# Fitting an antibody Fv to a phage protein

This site on a phage protein mixes lysines and glutamates with nonpolar side chains across a helix, several strands and exposed loops. A binder has to cover the nonpolar surface while compensating the polar groups it takes out of water.

Target sequence: MVSAKRKAIESLYIGKCIITEYKEVRNEVTKITKHREVSVVTDQPCKLSFERISSVNQSDGAKAVTQAVKLFIAPEIVIKPGSKITVTQNGVTTDYQNSGEPARYSSHQEIMLELFKGWA

Starting Fv: VH: EVQLVESGGGLVQPGGSLRLSCAASGFTFSDYDMNWVRQAPGKGLEWVGEIGYKELGYTTHYAESVKGRFTISRDDSKNSLYLQMNSLKTEDTAVYYCARFNERVGDGMTDDERADPWGQGTTVTVSS VL: DIVMTQTPLSLSVTPGQPASISCKSSQSLVPSNGYTYFNWVLQKPGQSPQRLIYEVSKRDSGVPDRFSGSGSGTDFTLKISRVEAEDVGVYYCMQLKDPPTFGQGTKLEIK

The two are predicted to dock like this:
Amino acid sequence: MVSAKRKAIESLYIGKCIITEYKEVRNEVTKITKHREVSVVTDQPCKLSFERISSVNQSDGAKAVTQAVKLFIAPEIVIKPGSKITVTQNGVTTDYQNSGEPARYSSHQEIMLELFKGWA
Amino acid sequence: EVQLVESGGGLVQPGGSLRLSCAASGFTFSDYDMNWVRQAPGKGLEWVGEIGYKELGYTTHYAESVKGRFTISRDDSKNSLYLQMNSLKTEDTAVYYCARFNERVGDGMTDDERADPWGQGTTVTVSS
Amino acid sequence: DIVMTQTPLSLSVTPGQPASISCKSSQSLVPSNGYTYFNWVLQKPGQSPQRLIYEVSKRDSGVPDRFSGSGSGTDFTLKISRVEAEDVGVYYCMQLKDPPTFGQGTKLEIK
Repeated sequence: MVSAKRKAIESLYIGKCIITEYKEVRNEVTKITKHREVSVVTDQPCKLSFERISSVNQSDGAKAVTQAVKLFIAPEIVIKPGSKITVTQNGVTTDYQNSGEPARYSSHQEIMLELFKGWA
Repeated sequence: EVQLVESGGGLVQPGGSLRLSCAASGFTFSDYDMNWVRQAPGKGLEWVGEIGYKELGYTTHYAESVKGRFTISRDDSKNSLYLQMNSLKTEDTAVYYCARFNERVGDGMTDDERADPWGQGTTVTVSS
Repeated sequence: DIVMTQTPLSLSVTPGQPASISCKSSQSLVPSNGYTYFNWVLQKPGQSPQRLIYEVSKRDSGVPDRFSGSGSGTDFTLKISRVEAEDVGVYYCMQLKDPPTFGQGTKLEIK
């Protein structure tokens, strides 16, 4: 049973995501193993939050403003390092990867994201 | 230095109302959920309720014993947490604490992020 | 709500002797992420509560190593290997899996 707190938080989730891993997959006919993209989570409710942050000043003294991206998602969802996180929110679809350890709570988790840089 | 300071306690008659305040300093108040806990004279600790931070929609949750009578709010621009108590009963007599509970588990926290600061408490007495 | 039951409710201990406090929860404090949402809290006489132990066994900064926590699932224990005068107060177990709840408290006194 999902707690009242978790239900309230999940009512804020207007986005959806797909989590994809780059895995070894064996072809049963040829017996050859190749790396393939494998979707391990689909149609997962979530929320993206965007914060403005100041970056380190450049040599000319001008500040650059960047956005930090944070993902809110159910606490049981496991995102392995190197996964691609494809998020659609407000009609915009973007590929991300995690950029640190999740902040884990009983009701949800919060994950800092950066743009997906490709498979290693 | 992380500090939480409650105020607004006092003597009130049953059926009355009282508003408690909690002033926060030494941390980024707007990034944290906040809680109220009370302790009746000679008794143990009882959680009263919580309010989520901005990205959690400022959602509130209450213990059944106070639901419908108490309202938690916050003003991030003033680093302040509030407890509005209505329809007070003698069983609401207690010391009221504000607290920041670290409900986050695992590694990757600074000492300040991990800490569970409590205020000194403010006393509410409900009697005829 | 998750009920937290402490035993004993009172302890009187000679300085230098060990002490042990048990806490049992009415349901598992381990959600699907595998972490345990269980803390020990101390309220010294005339003071506000302060956390001693988080995540079952992790000591907060400044907590002496004579304090140790253990347990899993629903059964938890706080041990003090050698009680000192400064250890007096009321010890509460606390869960944070769902709306927070506390045990009844265990009053520790020096004899």

All structures and binding effects here are computed, and none is measured. H: and L: mark the binder's heavy and light chains, target residues have no prefix, and numbering is sequential along each chain.

## The target's loop and helix

Step 1 combines H:R104F, L:Y35F and L:D98L. H:R104 lies against A103 and Y105, L:Y35 hydrogen-bonds to R104, and L:D98 grazes S3. Predicted binding is much weaker than for the starting design. No reliable pose emerges, so contacts cannot explain why.

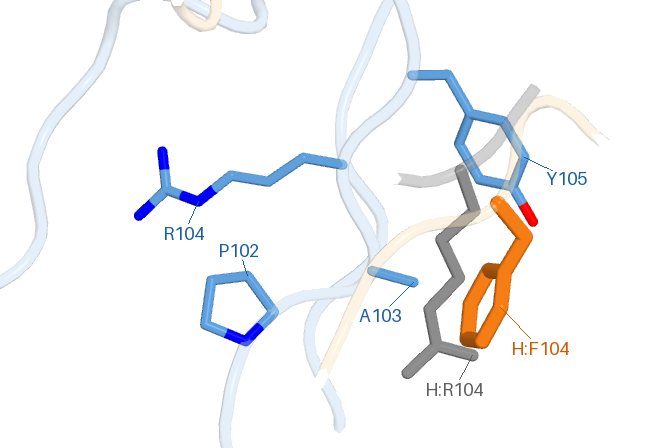
H:R104F near target A103, R104 and Y105, with the old side chain gray, the new one orange and target residues blue. The close-ups each come from a single predicted structure, whose polar contacts are dashed; the text counts only contacts that most of the models share.

Step 2 tries H:E103V and L:K97Q, replacing a glutamate salt-bridged to K5 and a lysine whose backbone bonds to S106. The pair comes out behind in the prediction. Valine rests on Y105, but both polar links disappear, as does the L:Y35 bond to R104. These losses probably outweigh the added packing.

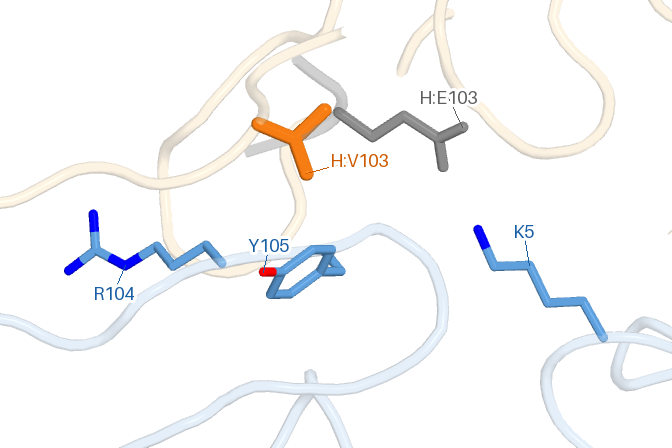
H:E103V beside target K5, R104 and Y105.

In step 3, L:P99F replaces a proline that has no lasting target contact. Predicted binding is stronger, and this becomes the running best. The ring lies against A4 and K5, plausibly covering the alanine methyl and the lysine's hydrocarbon stem. Elsewhere, H:Y53 gains a hydrogen bond to K70, and the H:E55 salt bridge moves from K47 to K70.

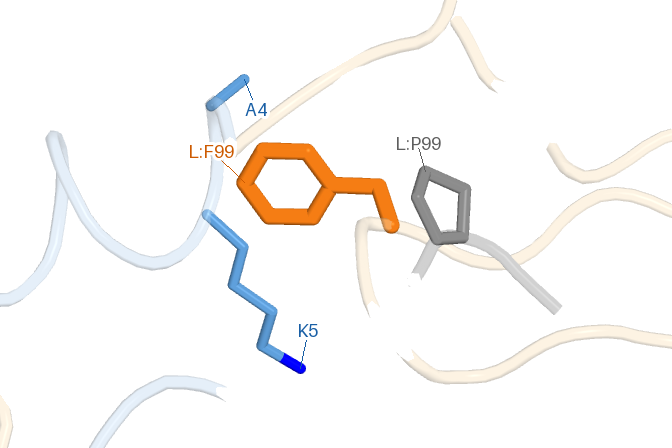
L:P99F with target A4 and K5.

## The strands and neighboring loop

Step 4 makes H:E55Y, where glutamate pairs with K70 but sits near the like-charged E51. The prediction is essentially unchanged, and the mutation is not kept. Tyrosine hydrogen-bonds to E51, and H:K54 gains a salt bridge there, perhaps offsetting the lost pairing with K70.

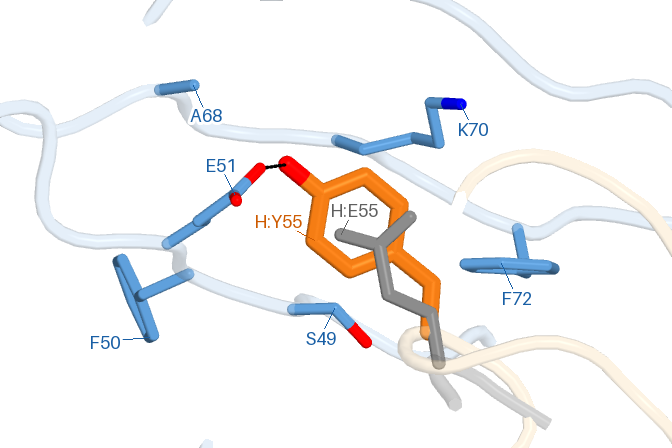
H:E55Y among target S49, E51, K70 and F72.

Step 5 pairs H:L56W with H:R104I. The leucine touches F72, and the arginine touches A103 and Y105. Together the mutations are computed to be unfavorable. Isoleucine keeps the arginine's partners, while tryptophan also reaches I9, L12, Y13, K47 and H108. However, H:E55 loses its salt bridge to K70, suggesting that the large ring displaces its neighbor.

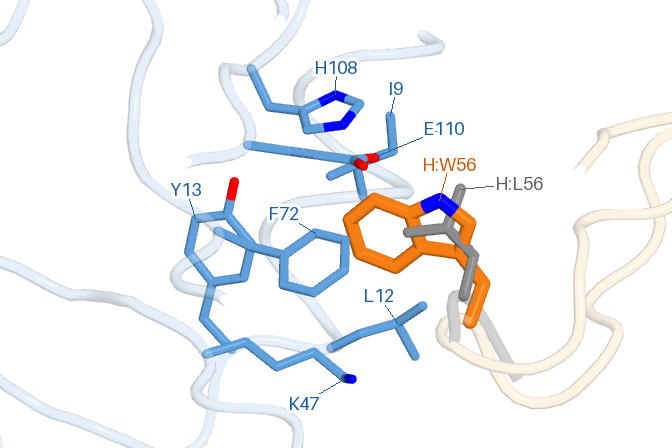
H:L56W amid target I9, L12, Y13, F72 and H108.

Step 6 shortens two acids with H:E55D and H:E103D. The glutamates pair with K70 and K5, respectively. This design comes out ahead in the prediction and becomes the running best. Both salt bridges survive, and H:D103 adds hydrogen bonds to the side chain and backbone of S106. Shorter side chains may place their carboxylates more precisely, though neither mutation is tested alone.

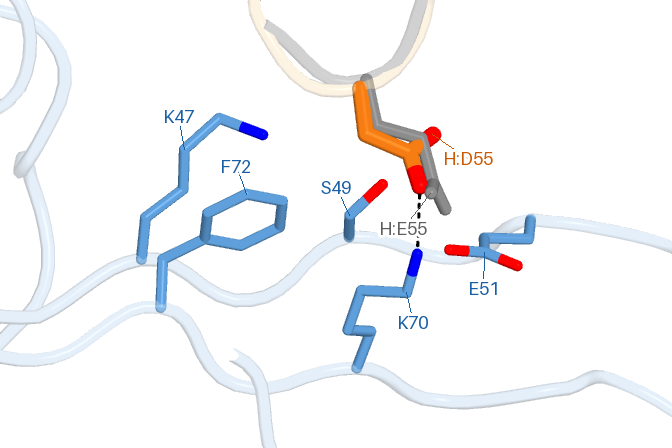
H:E55D near target K47, S49, E51 and K70.

Step 7 introduces H:D103A, L:P31L and L:N33S. The aspartate engages K5, Y105 and S106, the proline touches S106, and the asparagine bonds to the Y105 backbone. Predicted binding stays about level, so the running best stands. Leucine still touches S106, but alanine and serine give up their predecessors' polar links. The contacts do not explain why this costs so little.

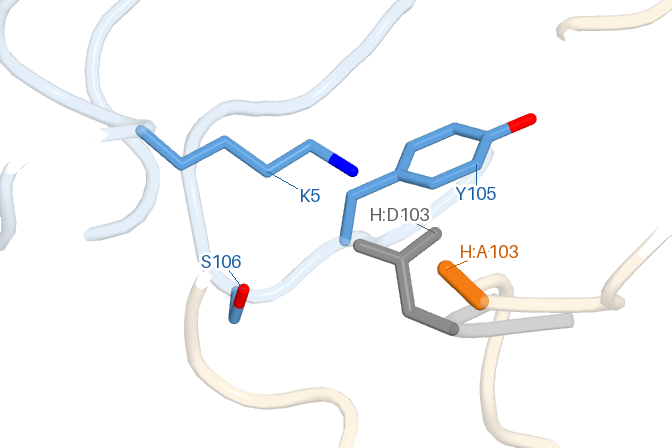
H:D103A with target K5, Y105 and S106.

## The nonpolar patch and N-terminal edge

Step 8 tests H:L56F, H:V105L and L:K97N. H:L56 sits on L12 and F72, H:V105 lies along R104, and the L:K97 backbone bonds to S106. By the model, the variant is less likely to bind. Phenylalanine adds I9 and H108, but H:L105 retains only the backbone bond to R104, and L:N97 loses the bond to S106. A looser hold on the loop may be responsible.

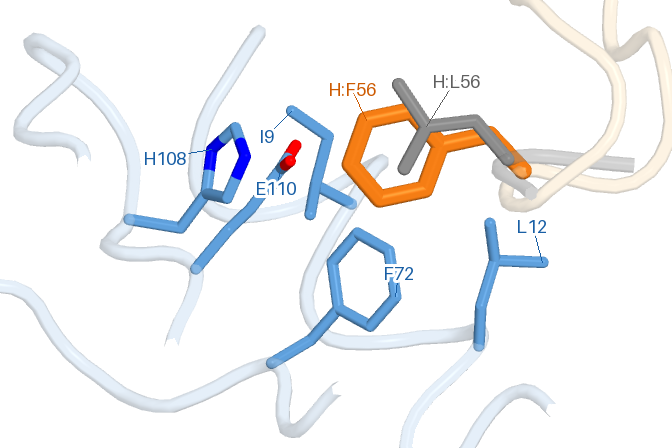
H:L56F among target I9, L12, F72 and H108.

Step 9 applies H:L56V and L:D98R. The leucine covers L12 and F72, while the aspartate touches S3 and bonds to the K5 backbone. Predicted binding weakens. The Fv adopts a different pose, with valine at R36 and arginine against Y22, W119 and A120, which suggests that the pair fits the original site poorly.

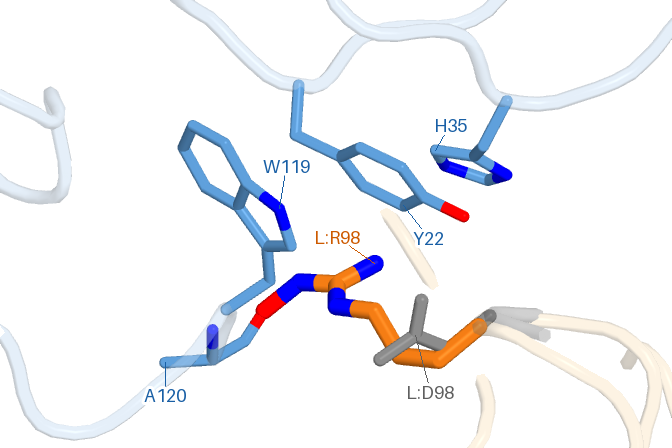
L:D98R near target Y22, W119 and A120, with the old binder overlaid on the new pose.

Step 10 brings together H:D103E, L:D98V and L:F99D. All three original residues contact K5, and H:D103 also bonds to S106. The combination falls behind in the prediction. Glutamate keeps the salt bridge without the S106 bonds, valine loses the bond to the K5 backbone, and L:D99 only brushes K5. Any of these losses could contribute.

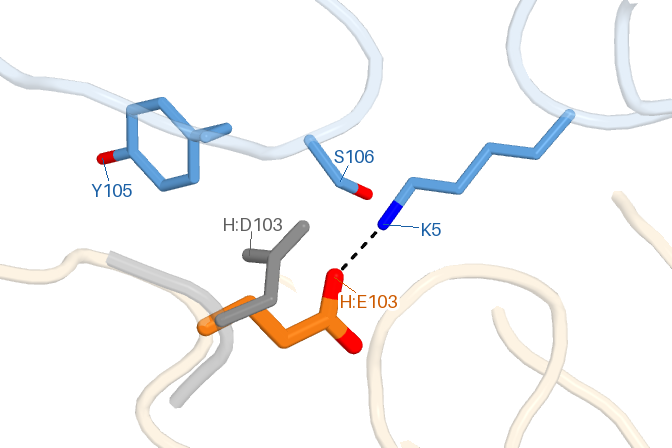
H:D103E beside target K5, Y105 and S106.

Step 11 consists of H:E50W, H:G57R and L:K97W. The glutamate grazes K5, the glycine has no stable contact, and the lysine bonds to S106 through its backbone. The set is computed to be favorable and joins the running best. H:W50 lies against K5, L:W97 covers S3 while keeping the backbone bond, and H:R57 only skims L12 and K47. Fuller coverage of the target's N-terminal end may explain the gain, along with a new salt bridge from H:K54 to E51.

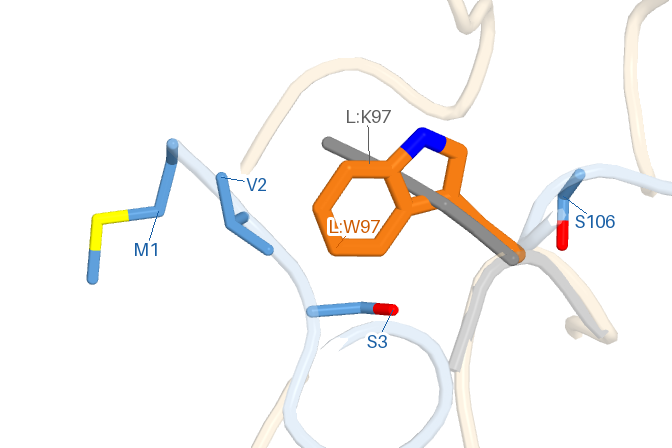
L:K97W with target M1, V2, S3 and S106.

## The charged face of the strands

Step 12 makes H:Y53Q, H:R104S and L:S32I. The tyrosine hydrogen-bonds to K70 and E110, the arginine rests on A103 and Y105, and the serine lightly touches P75 and E76. Predicted binding is weaker. Isoleucine settles against P75 and S106, but glutamine loses the tyrosine's bonds and H:S104 no longer reaches A103. The heavy-chain losses probably dominate.

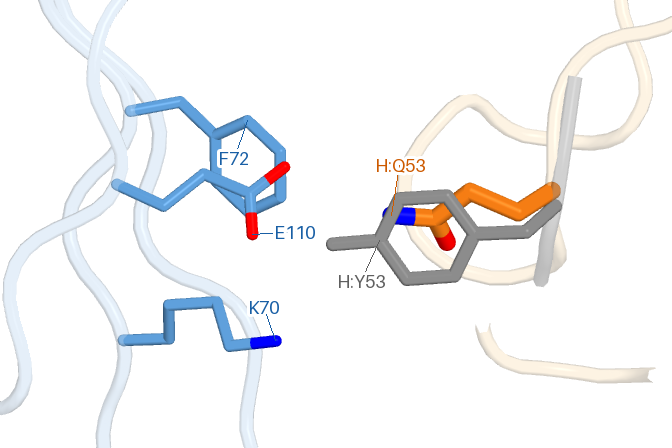
H:Y53Q facing target K70, F72 and E110.

Step 13 combines H:Y53L, H:D55E and L:D98E. H:Y53 bonds to K70 and E110, H:D55 to K47 and K70, and L:D98 to the backbone of A4 and K5. The variant comes out far behind in the prediction. Of those bonds, only the link to A4 remains. Losing both partners of K70 is a plausible cause, although the mutations' effects cannot be separated.

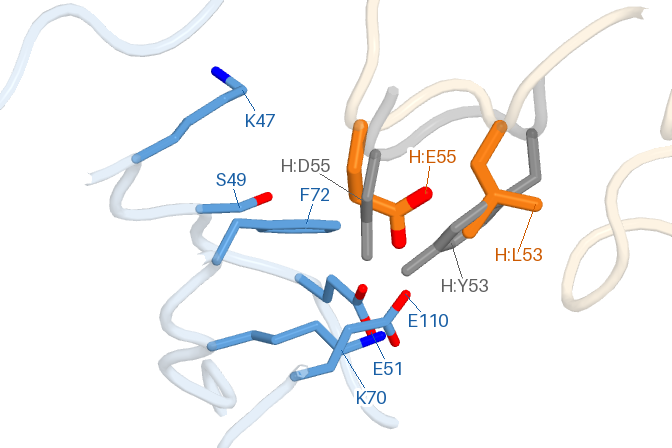
H:D55E and H:Y53L near target K47, E51, K70 and E110.

## Around the helix

In step 14, L:F99W enlarges the ring that covers A4 and K5. The model finds little difference, and phenylalanine stays. Tryptophan still lies on K5, though no longer on A4, so either aromatic ring seems adequate.

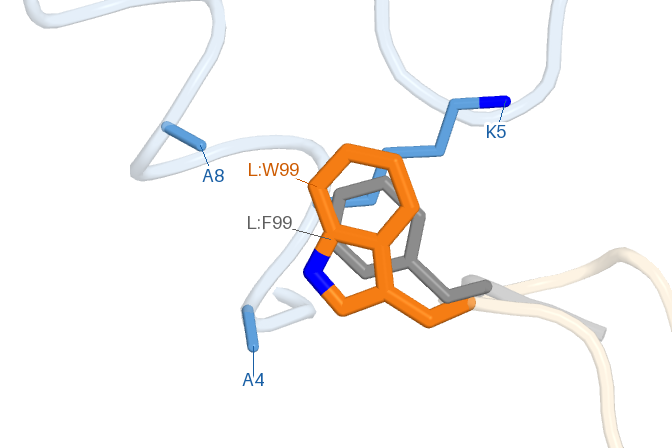
L:F99W beside target A4, K5 and A8.

Step 15 tries H:L56V, H:D103E and L:F99D. The leucine touches I9, L12 and F72, the aspartate K5 and Y105, and the phenylalanine A4 and K5. This variant is far less likely to bind, by the model. Valine reaches only I9, glutamate keeps only the salt bridge, and L:D99 scarcely meets A4. Packing lost across the site is the likely cost.

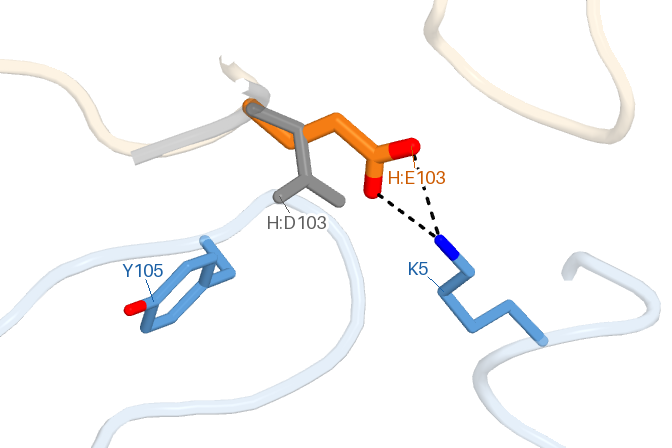
H:D103E near target K5 and Y105.

Step 16 makes L:F99E alone, replacing the ring on A4 and K5 with an acid. The mutation is computed to be strongly unfavorable. Glutamate merely brushes A4 and forms no salt bridge with K5, which pairs with H:D33 instead. H:Y53 also loses its bond to K70. This position appears to need nonpolar surface more than an opposite charge.

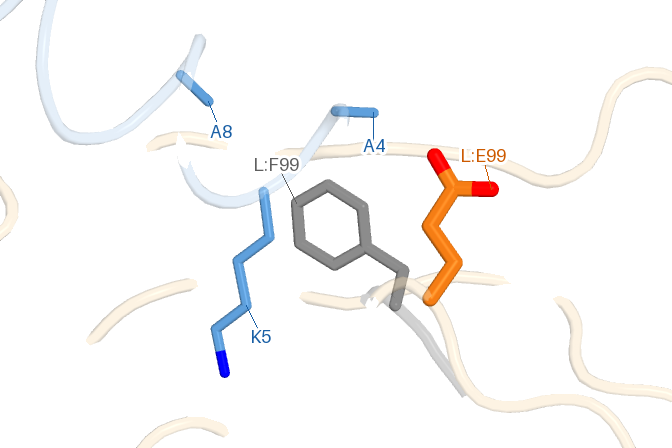
L:F99E with target A4, K5 and A8.

## The whole interface

The overall best is the design from step 11, carrying H:E50W, H:E55D, H:G57R, H:E103D, L:K97W and L:P99F. Its interface is confidently modelled, and its predicted binding is much stronger than that of the starting Fv.

Final Fv: VH: EVQLVESGGGLVQPGGSLRLSCAASGFTFSDYDMNWVRQAPGKGLEWVGWIGYKDLRYTTHYAESVKGRFTISRDDSKNSLYLQMNSLKTEDTAVYYCARFNDRVGDGMTDDERADPWGQGTTVTVSS VL: DIVMTQTPLSLSVTPGQPASISCKSSQSLVPSNGYTYFNWVLQKPGQSPQRLIYEVSKRDSGVPDRFSGSGSGTDFTLKISRVEAEDVGVYYCMQLWDFPTFGQGTKLEIK

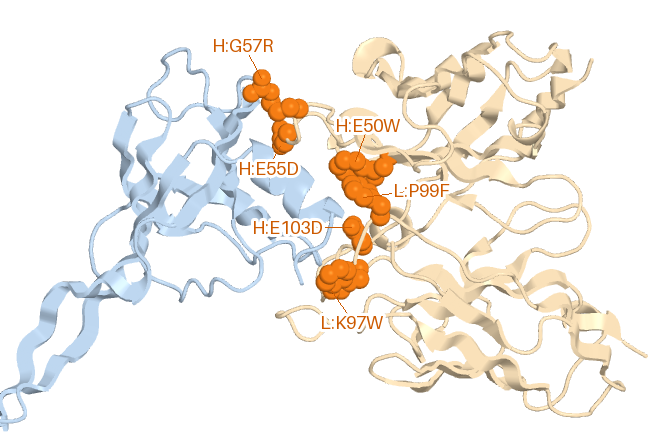
The final complex, with the target pale blue, the binder pale orange and side chains that differ from the start as orange spheres.

The predictions favor aromatic cover over S3, A4 and K5. The clearest case is L:99, where phenylalanine or tryptophan serves. Tryptophans at H:50 and L:97 are supported only as part of a group.

On the strands, the favored arrangement has tyrosine at H:53 bonding to K70 and E110, aspartate at H:55 pairing with K70, and leucine at H:56 on I9, L12 and F72. Aspartate at L:98 meets the helix backbone, while H:R104, H:V105 and L:Y37 hold the target loop. Aspartate suits H:103, although one combination tolerates alanine there.

The predictions argue against an acid at L:99, despite the nearby lysine. Every combination that replaces H:Y53, H:L56, H:R104 or L:D98 also falls behind, even when a larger side chain touches more of the target, though none of those replacements is tested alone.